Student: A histidine stands out among the nonpolar and charged residues of this helical site on the target, a peptidase M48 domain-containing protein. We start with a 65-residue minibinder.

Target: MNLPYYLVVTDEVTYADSKHFRIRINPKYRDNEPLIVHEYEHIKQQYFFMATMLLTGVIAYFMGYTLAAIYFAIFSVTTKDLLYTFVRPLRYYFEVKAYAAQLKQLEYEHGSAVVHDNAMTFAEALTTGYNLNVTKGKAFKDIVTAYLDL

Starting binder: DEMTARSFYRALLREGFTAEEYFEGYDLLLREDPPLPASGGFSSRTYRALFDLVREVRRRRRAAA

Folding the sequences together gives this model.
Amino acid sequence: MNLPYYLVVTDEVTYADSKHFRIRINPKYRDNEPLIVHEYEHIKQQYFFMATMLLTGVIAYFMGYTLAAIYFAIFSVTTKDLLYTFVRPLRYYFEVKAYAAQLKQLEYEHGSAVVHDNAMTFAEALTTGYNLNVTKGKAFKDIVTAYLDL
Amino acid sequence: DEMTARSFYRALLREGFTAEEYFEGYDLLLREDPPLPASGGFSSRTYRALFDLVREVRRRRRAAA
Repeated sequence: MNLPYYLVVTDEVTYADSKHFRIRINPKYRDNEPLIVHEYEHIKQQYFFMATMLLTGVIAYFMGYTLAAIYFAIFSVTTKDLLYTFVRPLRYYFEVKAYAAQLKQLEYEHGSAVVHDNAMTFAEALTTGYNLNVTKGKAFKDIVTAYLDL
Repeated sequence: DEMTARSFYRALLREGFTAEEYFEGYDLLLREDPPLPASGGFSSRTYRALFDLVREVRRRRRAAA
């Protein structure tokens, strides 16, 4: 984990969350590397969309579209958050990748024995906790498929 | 000759098993061997048993169609 972020240990969250470049984690889980890896996937997503928007702005500027370039720069930091909040298929994709990364870290720490039960738990969480209207079967298959790519 | 989680899921995806076949196979596993020796999660033997049950579920469903 080499992209910059800052970690806040706080009781304000039940487990953990992320926004922009911040990860918040409950003190109970402060040493839970798999959970931190989940939120770090969102940090990677943040940097990806910020870099993409900034690059697009640079290209727009050199093409003579100065106003568009300004808007790409202004919105570069918020793009991932807006997509997550308003575009359900992207929110689903972002969380599938985060759970897959968490599952890989659990496998690294504990081996194959823990993979099935955690994948089932993550699929259930994805179907119930994010207002995504997806089945457990779809979530389970998509998380496992993404996990296998890592 | 150990079945890992990765080899198990790769094999399931390669053969095109559905989530429904998987969950029915898992229900059969729990019913046929309750309770599993649960300490530490799924052993290699458990992954193999589940794979065989999922294949049996697919065979039954295809025969019924």

Tutor: That is the target's His116, which meets the binder's Tyr22, Tyr26, Phe42 and Tyr47. Every structure and binding outcome here is predicted, and none is measured. Each step is compared with the template, the best design so far.

Student: With A19L, would the binder hold the target more firmly?

Tutor: No, less firmly, by prediction. Leucine at this helix 2 position still touches only the target's Gly137, as alanine does, while the binder's Leu13, Tyr22 and Phe23 each lose a contact. The extra bulk may unsettle its neighbours. Ala19 stays.

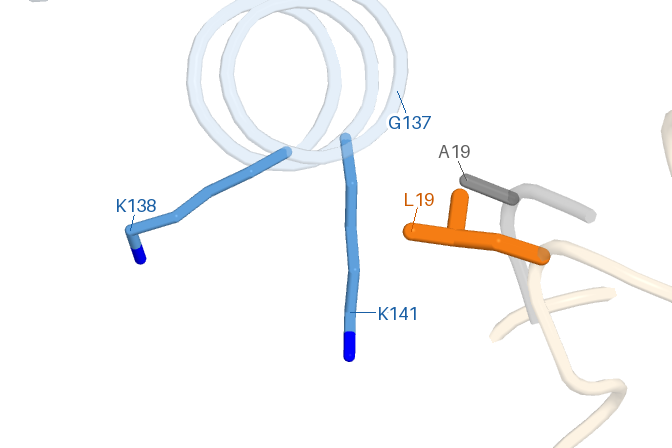
A19L near the target's Gly137 and Lys141, with the old side chain gray, the new one orange and target residues blue. Throughout, dashed lines are the polar contacts of just the one model drawn; the text follows the consensus of the predictions, so the two can differ.

Student: What's the verdict on Y9I?

Tutor: Neutral, with predicted binding about the same. The binder's Tyr9, on helix 1, lies against the target's Phe140, Val144 and Leu148. Isoleucine gives up Phe140 but picks up Tyr147, perhaps an even trade of nonpolar surface. The template stands.

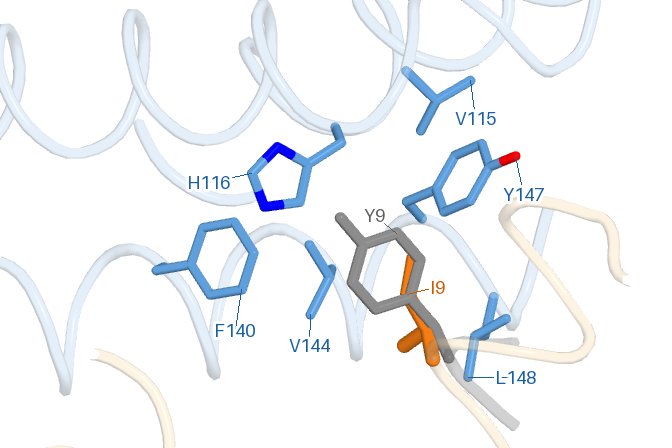
Y9I beside the target's Phe140, Val144, Tyr147 and Leu148.

Student: Does Y9F+A19W+S39P bind more tightly than the template?

Tutor: No, modelled binding is essentially unchanged. Phe9 keeps tyrosine's partners and adds the target's His116, which the binder's Tyr22 stops resting against. Trp19 trades the target's Gly137 for Phe140 and Lys141. Loop position 39 has no lasting target contact as serine or proline. None of these edits is kept.

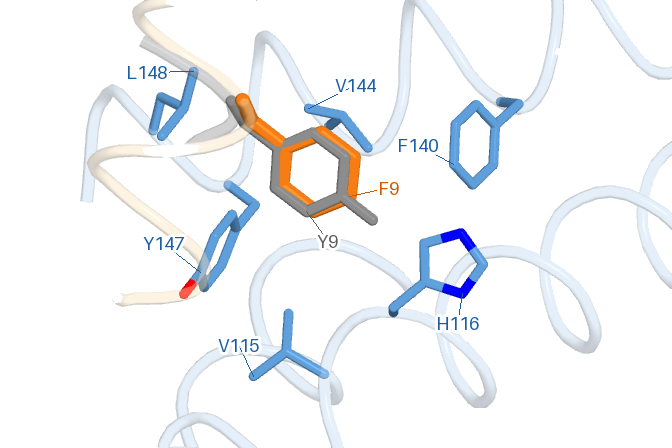
Y9F with the target's His116, Phe140, Val144 and Leu148.

Student: Would one expect Y9L to bind less well?

Tutor: Yes, far weaker binding is expected, and it is dropped. No reliable placement of the binder emerges, so there are no new contacts to inspect. Since isoleucine is tolerated, losing the ring cannot be the whole explanation; side-chain shape may matter.

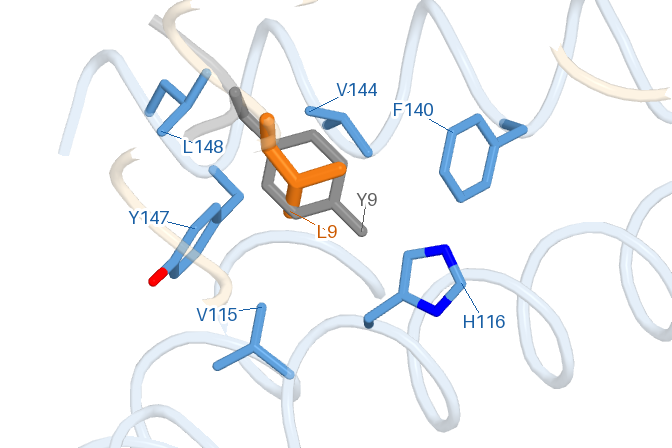
Y9L with the target's Phe140, Val144 and Leu148.

Student: Does R6K reduce the binder's hold?

Tutor: Yes, the predicted hold is greatly reduced. Arg6, on helix 1, forms a salt bridge with the target's Glu107 and a hydrogen bond to the backbone of Tyr147. Lysine still touches Tyr147 and Leu148, but loses both polar links and brings its positive charge near the target's Lys104. Arginine's broad guanidinium group can probably serve both partners where a single amine cannot. Arg6 stays.

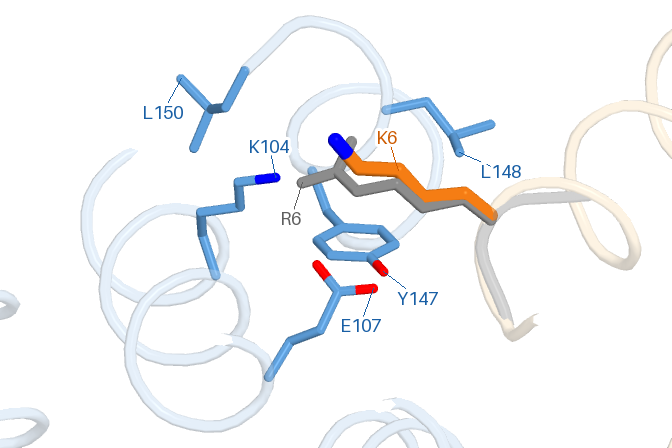
R6K among the target's Lys104, Glu107, Tyr147 and Leu148.

Student: How does A5L+F42T+Y47F change affinity?

Tutor: It is predicted to lower it sharply, leaving no dependable pose, so the template stands. The binder's Ala5 sits against the target's Ser112 and Val115, where leucine might crowd. Threonine removes the Phe42 loop ring that rests on the target's His116. On helix 3, phenylalanine lacks the hydroxyl Tyr47 uses to bond to the target's backbone at Ser112 and His116. Any of these could be responsible.

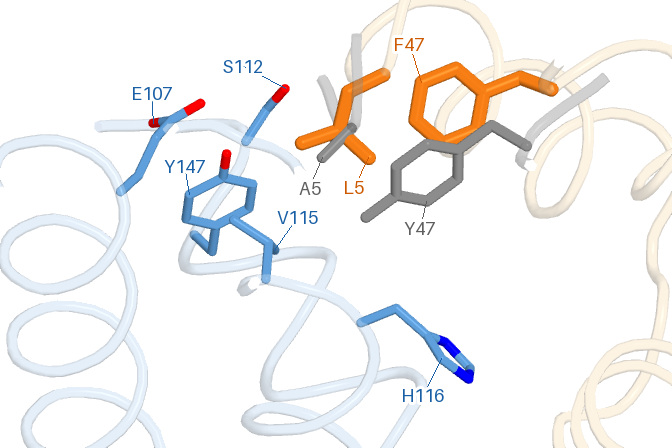
A5L and Y47F near the target's Ser112, Val115 and His116.

Student: Would L13F+F23I+F42L give a firmer grip?

Tutor: No, a much looser one is computed, with no trustworthy pose. In the template, Leu13 touches the target's Lys141 and Thr145, Phe23 covers Met120, Lys136, Gly137 and Phe140, and Phe42 meets His116. Removing two rings may strip away too much packing, but the edits cannot be judged separately. All are discarded.

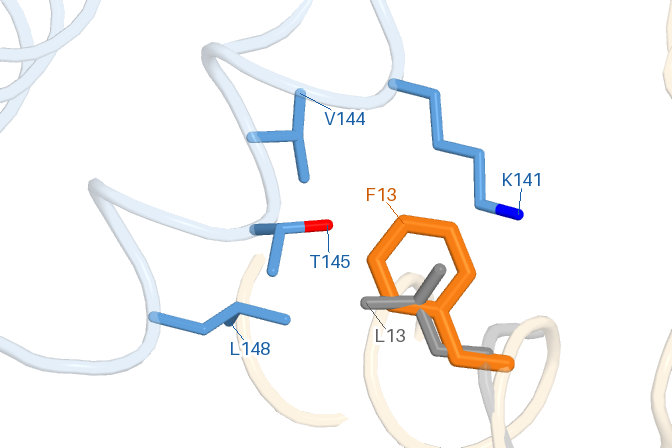
L13F beside the target's Lys141, Val144, Thr145 and Leu148.

Student: What's the call on Y47E?

Tutor: Strongly unfavourable, with much weaker predicted binding. Glutamate touches and hydrogen-bonds to the target's His116, but tyrosine's backbone bonds and its contact with Ser112 disappear. The binder's Phe42 also loses its backbone bond to the target's Ala113. A few new contacts elsewhere apparently cannot compensate, and Tyr47 stays.

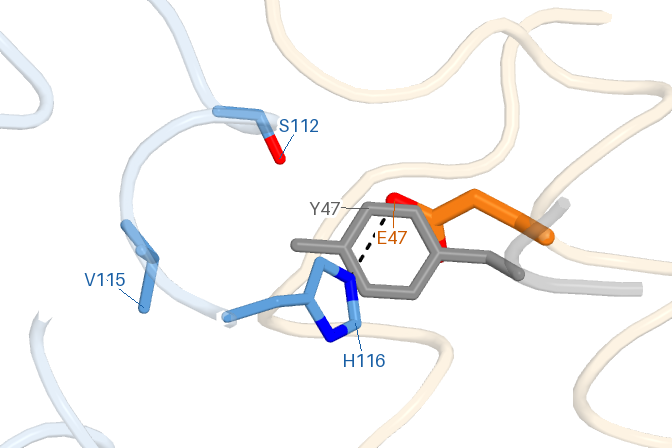
Y47E near the target's Ser112, Val115 and His116.

Student: Is Y9F+A19W+F23L a tighter binder than the template?

Tutor: Yes, it is predicted to bind more tightly, and becomes the template. Phe9 again adds the target's His116. Trp19 now covers Met120, Lys136, Gly137 and Phe140, the patch formerly under the binder's Phe23, while Leu23 makes no persistent contact. Shrinking position 23 plausibly makes room for the broad indole ring. The earlier neutral combination also carried S39P, however, so no single edit earns the credit.

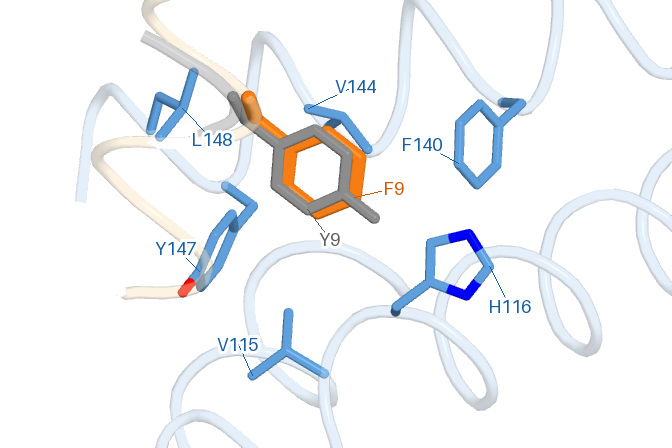
Y9F with the target's His116, Phe140, Val144 and Leu148.

Student: Should we anticipate weaker binding from L13F?

Tutor: No, comparable binding is anticipated. In this template, Leu13 on helix 1 touches only the target's Lys141. Phenylalanine adds Val144, Thr145 and Leu148, yet the wider coverage brings no clear benefit. Leu13 stays.

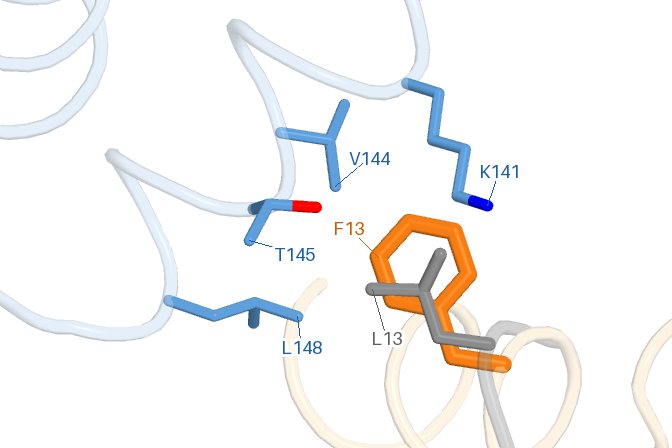
L13F beside the target's Lys141, Val144, Thr145 and Leu148.

Student: Does R6D+Y26L+Y47L loosen the hold?

Tutor: Yes, the modelled hold is far weaker, and the binder shifts position. None of the new residues keeps a stable target contact. Aspartate is short and shares the charge of the target's Glu107, while the leucines lack the rings that meet His116 and the hydroxyl that bonds to the target's backbone. Blame may be shared, and the template stands.

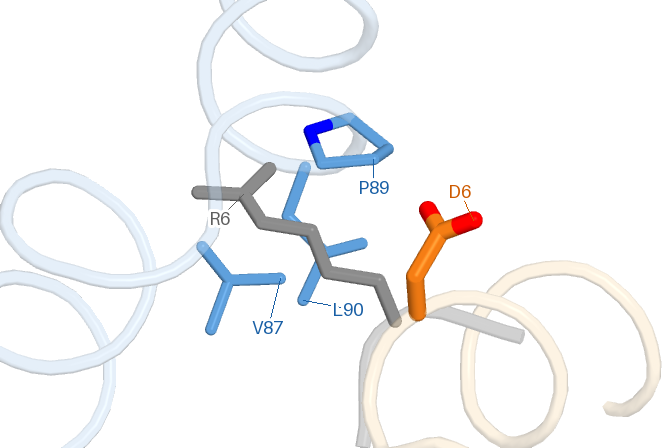
R6D, with the old binder laid onto the new pose, near the target's Val87, Pro89 and Leu90.

Student: What does R6K+F9Y+F42V do to affinity?

Tutor: It probably lowers it greatly, as no convincing complex is predicted. R6K is a likely contributor, given its effect alone. Tyr9 restores the starting residue, and Val42 removes a ring from the target's His116, but their shares are unknown. None is kept.

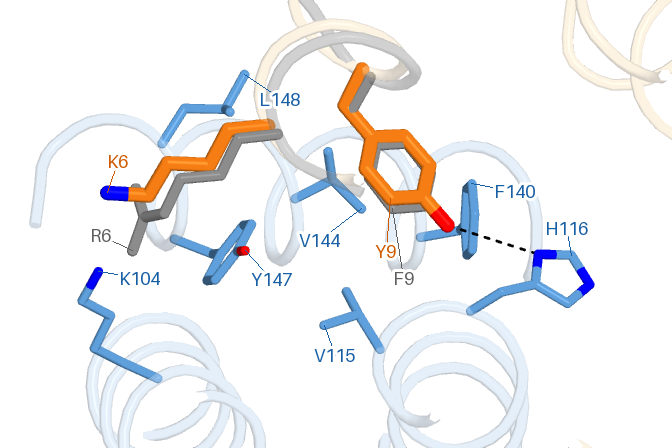
F9Y and R6K near the target's Lys104, Phe140, Tyr147 and Leu148.

Student: Would the binder hold on more firmly with F51L?

Tutor: No, about as firmly as before, by prediction. Neither side chain at this helix 3 position engages the target consistently, which may explain the indifference. Phe51 stays.

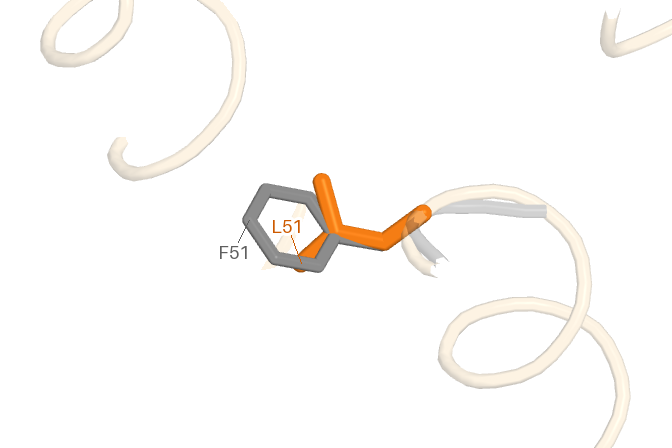
F51L, with no target residue close enough to draw.

Student: What's the verdict on L12V?

Tutor: Favourable: predicted binding improves, and this becomes the template. Neither leucine nor valine at this helix 1 position has a lasting target contact. Elsewhere, the binder's Tyr26 gains a hydrogen bond to the target's Asp117 and contact with Met120, and the binder's Leu50 reaches His116. Its Tyr22 stops leaning on His116 and Met120. The smaller side chain may let the binder's helices settle differently, an indirect effect.

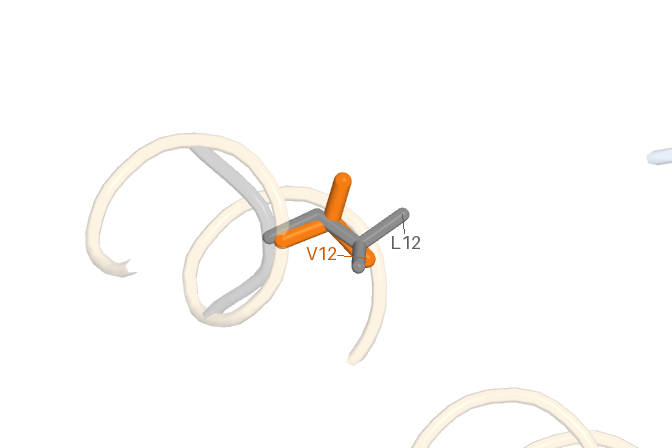
L12V, with no target residue close enough to draw.

Student: Does A49R bind more tightly than the template?

Tutor: No, computed binding is essentially unchanged. Like alanine, arginine at this helix 3 position finds no regular partner on the target, so its charge seems to add little. Ala49 stays.

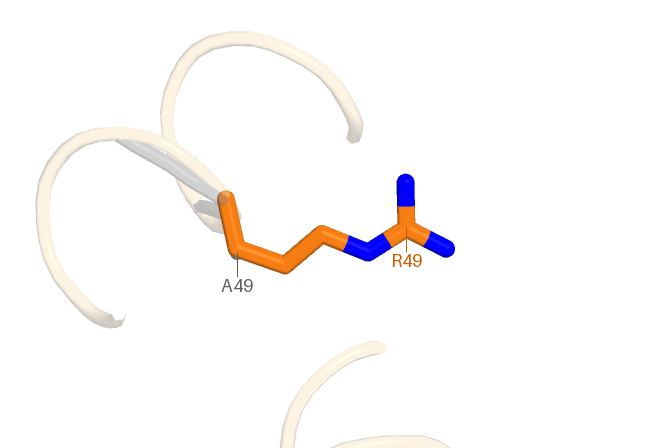
A49R, with no target residue close enough to draw.

Student: Would one expect L23I to bind less well?

Tutor: No, similar binding is expected. Both side chains only graze the target's Met120. With the binder's Trp19 covering that patch, the branching here probably matters little. Leu23 stays.

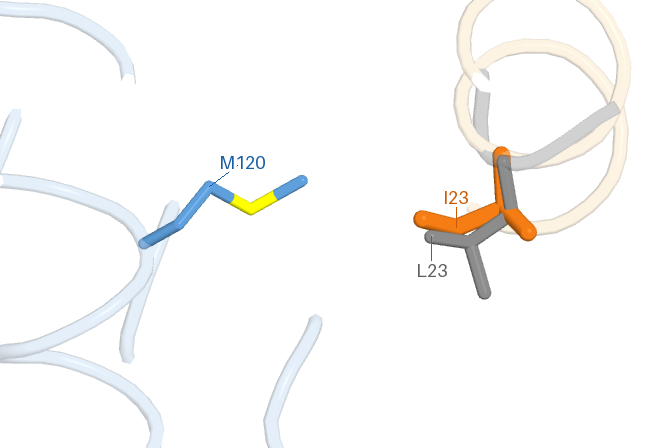
L23I beside the target's Met120.

Student: Which design comes out best overall?

Tutor: The one carrying Y9F+L12V+A19W+F23L. It is predicted to bind better than the start, and its interface is modelled with confidence.

Final binder: DEMTARSFFRAVLREGFTWEEYLEGYDLLLREDPPLPASGGFSSRTYRALFDLVREVRRRRRAAA

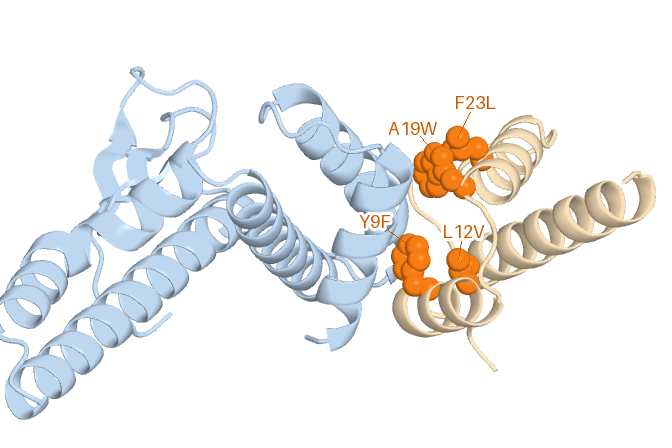
The whole final complex, with the target pale blue, the binder pale orange and side chains that differ from the start as orange spheres.

Student: What does this target want from a binder?

Tutor: The predictions favour arginine at binder position 6, linking the target's Glu107 and Tyr147, and tyrosine at 47, bonding to the backbone at Ser112 and His116. They favour Phe9 against the target's nonpolar Phe140, Val144 and Leu148, though tyrosine and isoleucine perform alike in the starting design. The patch around the target's Gly137 suits a broad ring, with Trp19 and a smaller residue at 23 in the best combination. Val12 seems to help from outside the interface.

The best design also keeps small Ala5 by the target's Ser112, and Tyr22, Tyr26 and Phe42 around His116, though none of these is varied alone. The predictions argue against lysine at 6, leucine at 9 or 19, glutamate at 47, and changing several of the original anchors around His116 at once.